Mutations in a minibinder against a phage tail assembly protein

A mostly helical surface that mixes methionines and leucines with polar amides and charged groups poses a problem for a binder, which must cover the nonpolar side chains without stranding their polar neighbours away from water. The site studied here was such a surface, on a phage tail assembly protein from Gammaproteobacteria, and the binder was a 93-residue miniprotein. All structures and effects on binding are plausible estimates from computer prediction, not measurements.

Target sequence, possibly one domain of the protein: LRKPQAGELRGIKLLDVMQMDVTAYMQLLPRITAPMLTEQQVSALDPADLMKVMNGVQHFFLDADSQTM

Starting binder sequence: SAFTPAEAAALAIAQRLHADAVRIIVRPDPSLREARRLLRRVKRRLRRYLRRGGSNDVILGTFAIAFGYLFKLLRRRGAVSADDRRFYRRIRN

Modelled complex:
């Protein structure tokens, strides 16, 4: 799981990502995973695994904002 | 489902707190009083979860994210306590 850059958020509302909107993550995760998770693979994740991944992405945003700590 | 009923209940609480935190921090002029109140509620609920033996990483992570959003808003405004700073360091482990 890789830290998203601004271009990887293109067409995705930041609020939706922060609110853990699954449709937003189906678009985002293929762009930031290695090996790549397809949208189909994201939709097939067991709910706990999906939430673990979404929590990981949230921490990237929290850590990025911590530059002013 | 991978969650027990007790875990589902705890997750629901954490998810509500996370949603409330996001709603506050995205406002153009967030209320610091509301943010402080919610931060205290997140601390209380996470402490309760831990006292009851809670250890589910997804649930812990959801609480930590909610706390982190509120903490960073309040820190930017000079409105965090020493206890808040200690709590933040602990949850980042």
């Amino acid at each position: 799981l890789r830290k998203p850059q601004a271009g990887e958020l293109r067409g995705i509302k930041l609020l939706d990502v922060m609110q853990m909107d699954v449709t937003a993550y189906m678009q985002l995760l293929p762009r930031i995973t290695a090996p790549m998770l397809t949208e189909q693979q994201v939709s097939a994740l067991d709910p706990a695994d999906l939430m673990k991944v979404m929590n990981g992405v949230q921490h990237f945003f929290l850590d990025a904002d911590s530059q002013t700590m | 489902s991978a969650f027990t009923p007790a875990e589902a209940a705890a997750l629901a609480i954490a998810q509500r707190l996370h949603a409330d935190a996001v709603r506050i921090i995205v406002r153009p002029d967030p209320s610091l009083r509301e943010a402080r109140r919610l931060l205290r509620r997140v601390k209380r609920r996470l402490r309760r979860y831990l006292r009851r033996g809670g250890s589910n990483d997804v649930i812990l992570g959801t609480f930590a994210i909610a706390f982190g959003y509120l903490f960073k808003l309040l820190r930017r405004r000079g409105a965090v306590s020493a206890d808040d700073r200690r709590f933040y360091r602990r949850i980042r482990n």

In the starting model, the binder's first helix lay against target Leu15, Met18, Gln19, Met20 and Met51. Its third helix ran along the target from Met51 to Ser66, and Phe3 in its N-terminal loop touched target Ala48. Each variant was made from the best design so far and compared with it.

The first mutation, Ala19Asn, replaced an alanine in the binder's first helix that only grazed target Gln19. It was predicted to improve binding greatly and was carried forward. The asparagine lay against Gln19 and formed a hydrogen bond involving the backbone. Elsewhere, binder Phe3 reached target Pro47, and binder His18 traded its contact with target Gln19 for one with Gln58. A short amide, able to donate and accept hydrogen bonds, probably suited this polar spot better than a methyl group.

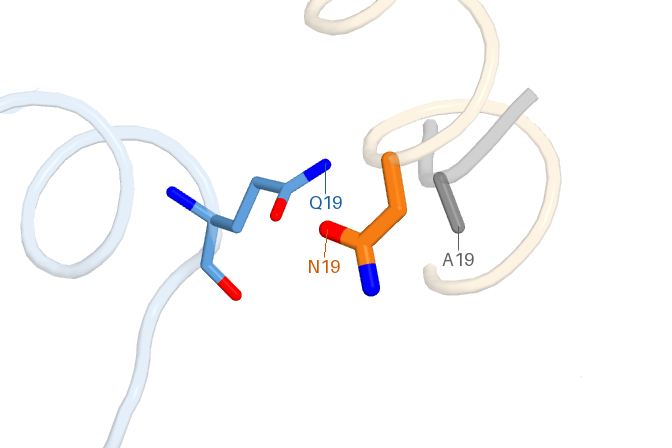
Ala19Asn beside target Gln19, with the old side chain in gray, the new one in orange and target residues in blue. Dashes in these pictures mark polar contacts in a single prediction; the discussion ignores those that don't recur across predictions.

Binder Tyr69, in the third helix, rested on target Met18, Phe61 and Leu62 and hydrogen-bonded to Gln58. When Tyr69Gln was applied, modelled contact with the target weakened sharply. The variant could not be placed reliably on the target. Glutamine can still form hydrogen bonds, so the likely problem was the loss of a broad ring covering the nonpolar patch.

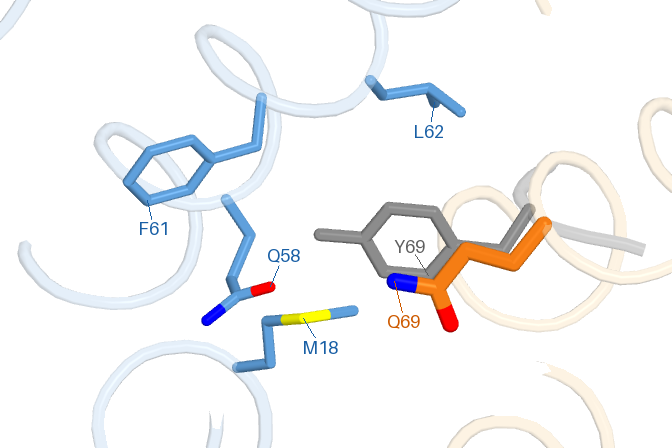
Tyr69Gln with target Met18, Gln58, Phe61 and Leu62.

Ser1, at the tip of the binder's N-terminal loop, made only glancing contact with target Asp46 and Ala48. Under Ser1Asp, predicted affinity went down. The new carboxylate sat close to that of Asp46, and repulsion between like charges may have contributed.

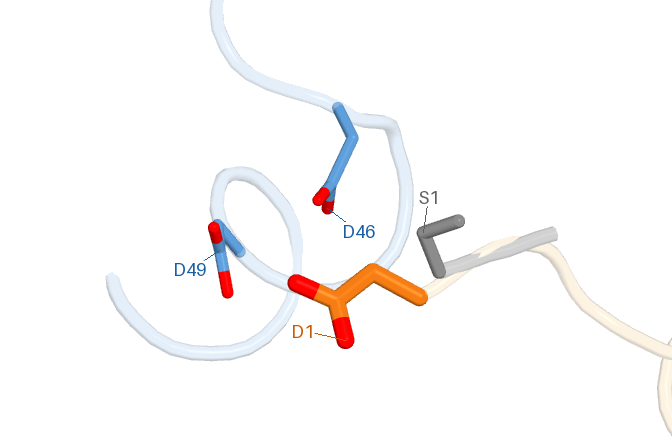
Ser1Asp with target Asp46 and Asp49.

Ser1Arg put a positive charge on the same residue, in place of the serine skirting target Asp46 and Ala48. The computed interaction lost strength against the best design so far. Arg1 made a backbone hydrogen bond with Asp46 but no salt bridge. Since both charges fared worse than serine, electrostatics alone seemed an insufficient explanation.

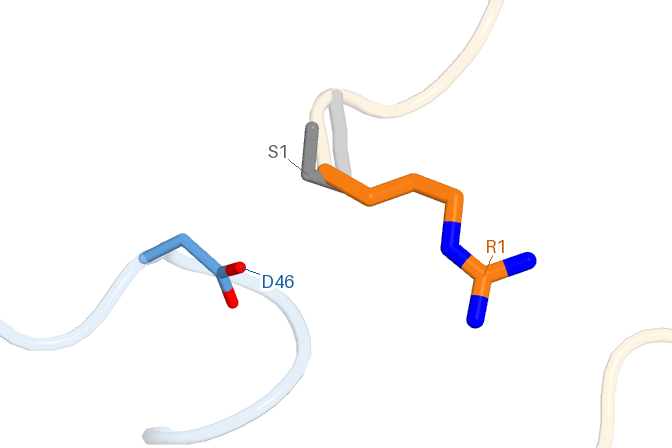
Ser1Arg with target Asp46.

Gln15Lys changed a first-helix residue that sat at the fringe of target Gln19, Met20 and Met51. The mutation improved predicted binding and was kept alongside Asn19. The lysine settled against Met51. Its chain of methylene groups may have offered the methionine a better nonpolar surface than glutamine had, while leaving the charged tip free to face water.

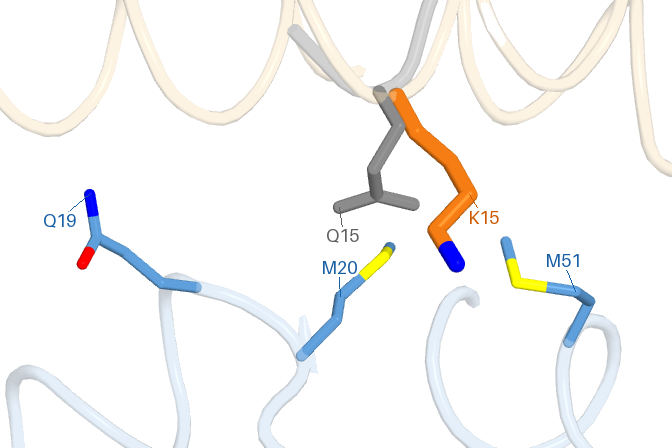
Gln15Lys with target Gln19, Met20 and Met51.

Tyr69Leu exchanged the binder's ring, which spanned target Met18, Phe61 and Leu62 and hydrogen-bonded to Gln58, for an aliphatic side chain. With this mutation applied, contact with the target was expected to weaken greatly. Leucine reached only Leu62, and binder Lys15 came away from target Met51. Neither polarity nor hydrophobicity alone had replaced tyrosine, which suggested that the site needed its reach, its ring and perhaps its hydroxyl together.

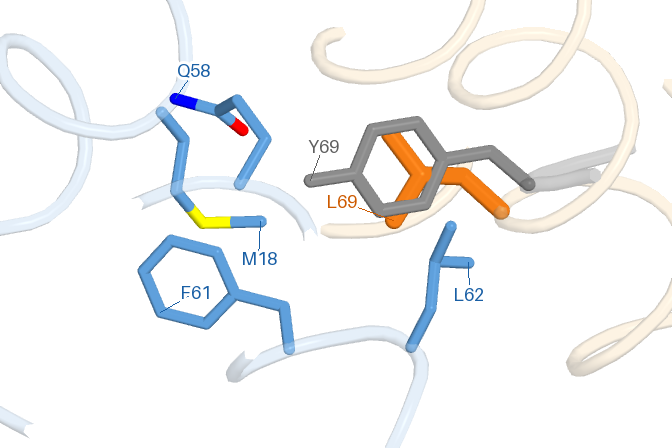
Tyr69Leu with target Met18, Gln58, Phe61 and Leu62.

Ser1Tyr returned to the binder's N terminus, where the serine now made a backbone hydrogen bond with target Asp46. Under this mutation, computed affinity fell steeply. Tyr1 kept the bond and added contact with target Ala48, but binder Lys15 lost its contact with target Met51. The bulky ring may have shifted the way the binder sat, although the local contacts did not explain so large a decline.

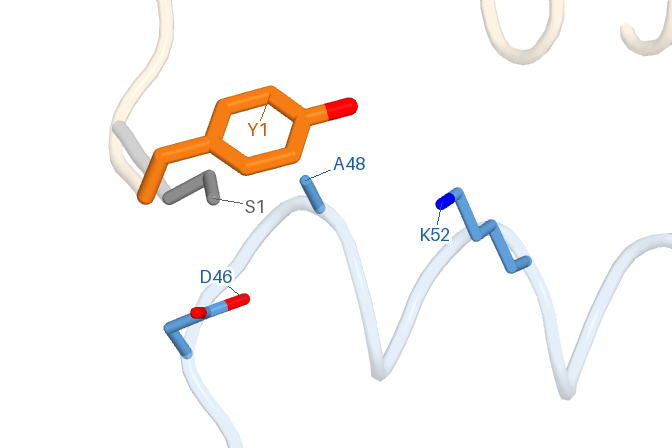
Ser1Tyr with target Asp46, Ala48 and Lys52.

Ile25Gln altered a first-helix residue that by this stage just brushed target Met18. The variant's predicted interaction was weaker than that of the best design so far. The glutamine made only marginal contact with target Asp65, and the hydrogen bond between binder Ser1 and target Asp46 gave way to simple contact. Nonpolar cover near Met18 may have been useful even at the rim, though such light contacts left the reason uncertain.

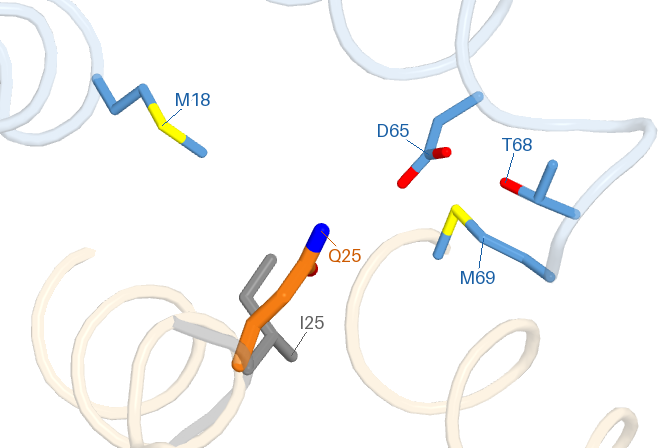
Ile25Gln with target Met18, Asp65, Thr68 and Met69.

Asn19Ala removed the binder amide that lay against target Gln19 and hydrogen-bonded with it, restoring the starting residue. This weakened predicted binding. Alanine again scarcely reached Gln19, and binder Ser1 lost its bond with target Asp46. Binder His18 regained contact with Gln19 and swapped its packing against target Gln58 for a hydrogen bond. The advantage of asparagine thus appeared to persist with Lys15 present.

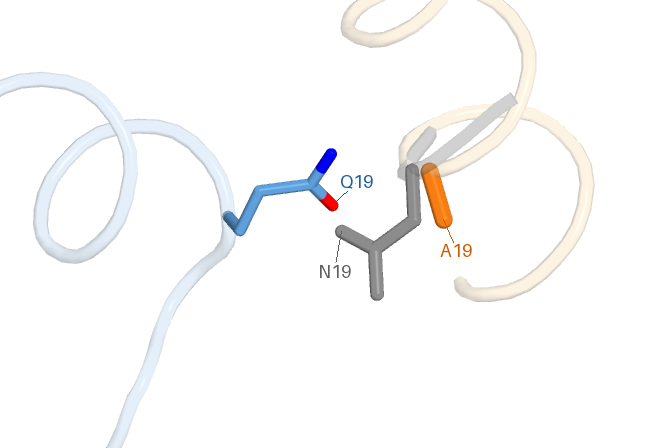
Asn19Ala with target Gln19.

Binder Thr62, in the third helix, hydrogen-bonded to target Asn55. When Thr62Gln was applied, modelled contact with the target became much weaker. Glutamine kept the bond and also touched target Met20 and Met51, while binder Lys15 left Met51 and bonded to the backbone of target Gln19. Binder Phe3 lost target Pro47, and binder Ile65 lost target His59. The longer side chain probably crowded the middle of the interface, gaining contacts at the expense of the surrounding fit.

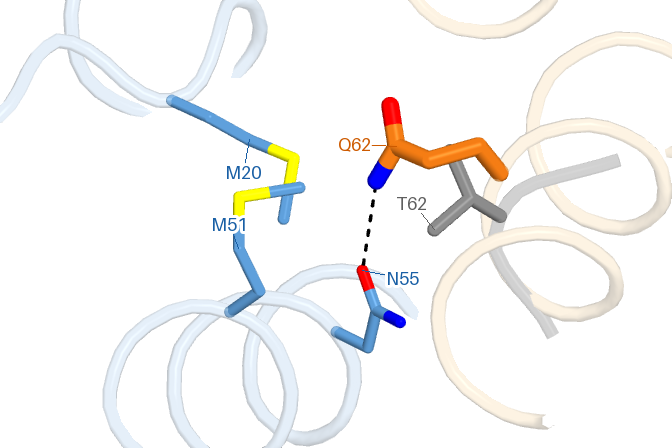
Thr62Gln with target Met20, Met51 and Asn55.

Val22Asp replaced a valine in the binder's first helix that nestled against target Met18 and Gln19. Predicted affinity dropped sharply, and no dependable bound arrangement emerged. A carboxylate pressed against methionine would give up water without gaining a countercharge, which was the likely cost. Aspartate is also a poor helix former.

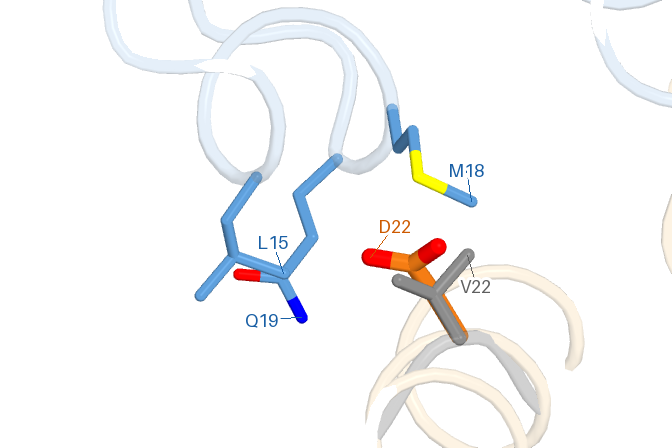
Val22Asp, with the variant laid onto the earlier design's pose, beside target Leu15, Met18 and Gln19.

Lys72Tyr changed a third-helix residue that hydrogen-bonded to the backbone of target Leu62. The computed interaction lost strength relative to the best design so far. The ring lay across target Leu62, Asp65 and Ser66, but the hydrogen bond was gone. A flexible, positively charged donor presumably suited this acidic end of the target better than added aromatic surface.

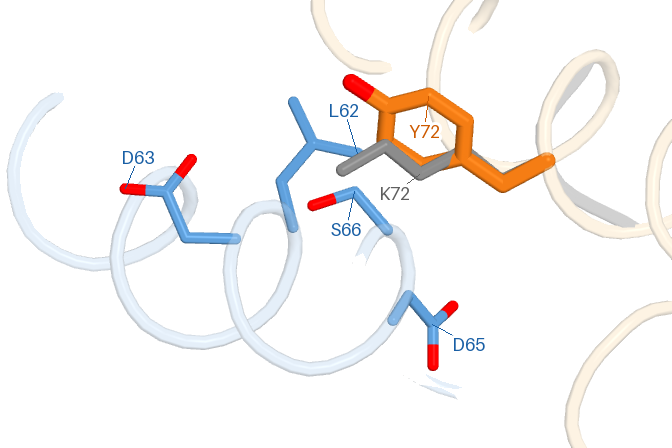
Lys72Tyr with target Leu62, Asp63, Asp65 and Ser66.

Leu11Ala shortened a first-helix side chain that leaned on target Met51. It was predicted to improve binding and joined Asn19 and Lys15 in the best design so far. Alanine still touched Met51, and binder Phe3 now reached that methionine too. Binder Lys15 moved from Met51 to target Met20, lying against it and hydrogen-bonding to its backbone. Removing bulk seemed to have let the neighbouring residues find a better fit.

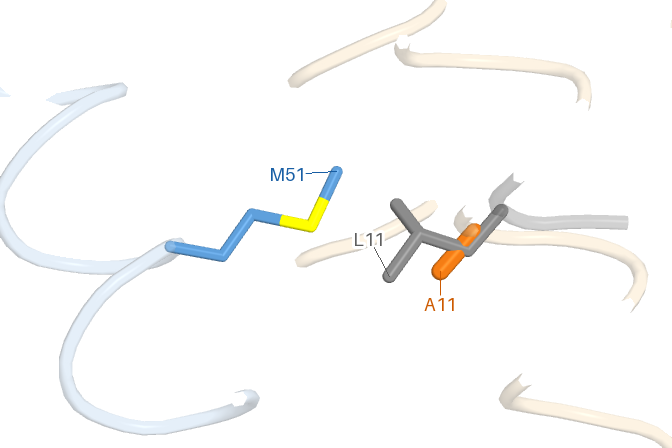
Leu11Ala with target Met51.

Ser1Arg was tried again in this updated binder, whose Ser1 was only just in contact with target Asp46. With the mutation applied, contact with the target was again expected to weaken. This time the arginine lay against target Asp49 and formed a salt bridge with it, so the new contacts did not explain the result. An exposed ion pair on a mobile terminus may be worth little, and every replacement tried here was larger than serine.

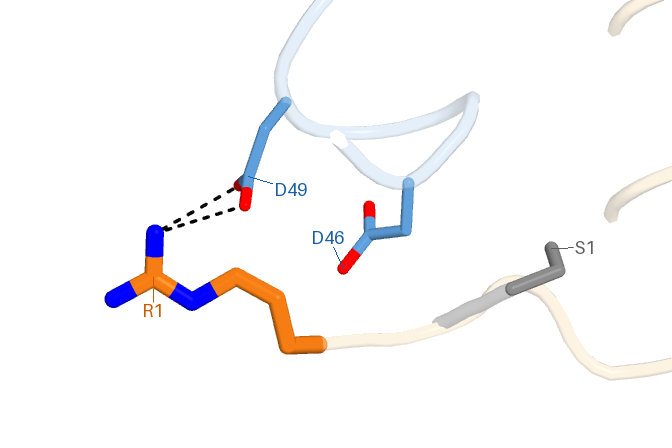
Ser1Arg, with the old binder laid onto the new pose, beside target Asp46 and Asp49.

Asn19Leu substituted a nonpolar side chain of similar size for the binder asparagine, which lay against target Gln19 and now hydrogen-bonded with it through the backbone of each residue. Under this mutation, modelled affinity went down. Leucine kept the contact but lost the hydrogen bonding, and binder Lys15 lost its bond to target Met20. Together with the alanine result, this implied that the amide mattered more than simply filling the space.

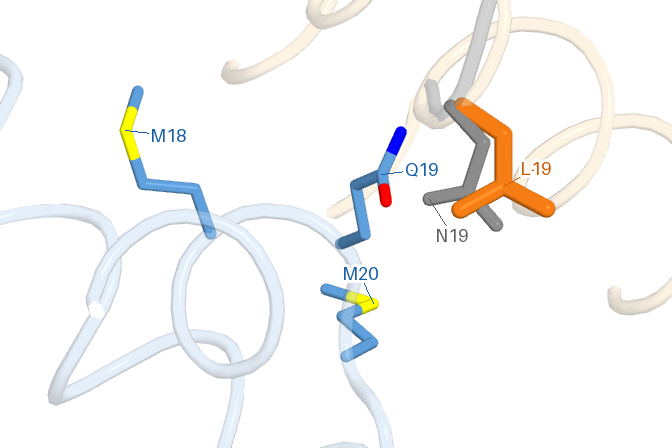
Asn19Leu with target Met18, Gln19 and Met20.

Arg23Lys altered a first-helix residue that lay at the very edge of target Gln19. The predicted interaction kept about the strength of the best design so far, and the mutation was not retained. Lysine was just as peripheral, so exchanging one long cation for another probably changed little at the interface.

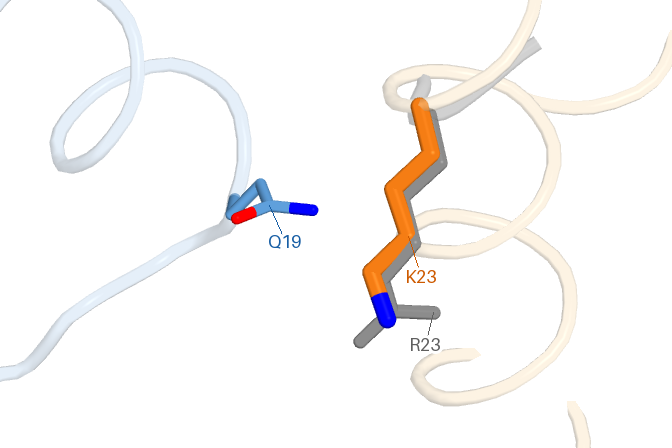
Arg23Lys with target Gln19.

Ala2Ser added a hydroxyl to a residue in the binder's N-terminal loop that only skimmed target Asp46. It had essentially no effect on predicted binding and was not carried forward. The serine faintly touched Asp46 and Ala48 and formed no hydrogen bond with the target, which was consistent with a position contributing little.

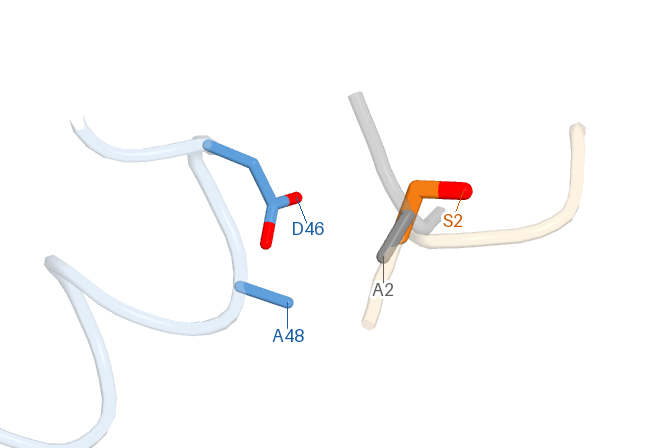
Ala2Ser with target Asp46 and Ala48.

The best design overall was Leu11Ala + Gln15Lys + Ala19Asn, with all three mutations in the first helix. Its interface was modelled with confidence, and its predicted binding was far better than that of the starting design.

Final binder sequence: SAFTPAEAAAAAIAKRLHNDAVRIIVRPDPSLREARRLLRRVKRRLRRYLRRGGSNDVILGTFAIAFGYLFKLLRRRGAVSADDRRFYRRIRN

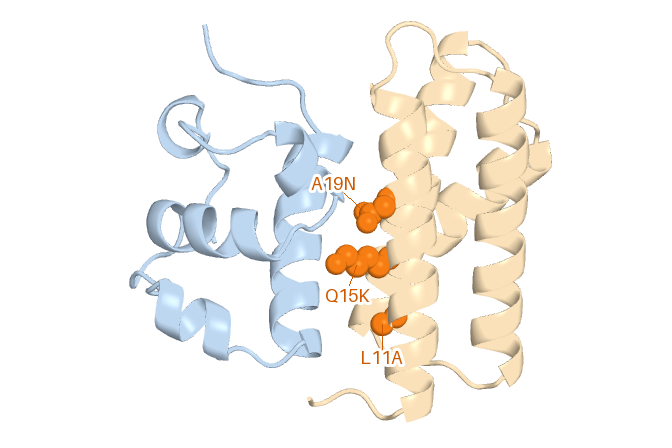
The final complex, with the target in pale blue, the binder in pale orange and the side chains that differ from the start as orange spheres.

For this target, the predictions favored nonpolar cover over Met18 and its neighbours, combined with well-placed hydrogen bonds. On the binder, they favored tyrosine at position 69 to span target Met18, Phe61 and Leu62 while bonding to Gln58, a nonpolar valine at 22 against Met18, and isoleucine over glutamine at 25. The preferred polar residues were asparagine at 19 for target Gln19, lysine at 15 for Met20, a compact threonine at 62 for Asn55 and lysine at 72 for the backbone of Leu62. Position 11 did better with a small side chain beside target Met51. Binder Phe3, His18, Val26, Val58 and Ile65 also carried the modelled interface but were never varied, while positions 2 and 23 tolerated conservative changes.

The predictions disfavored replacing the ring at binder position 69, putting a negative charge at 22, removing the hydrogen-bonding groups at 19 and 72, and enlarging the residues at 1 and 62. Extra contacts, even a salt bridge, did not by themselves improve predicted binding. The favored side chains were those that fitted the target without disturbing the useful contacts around them.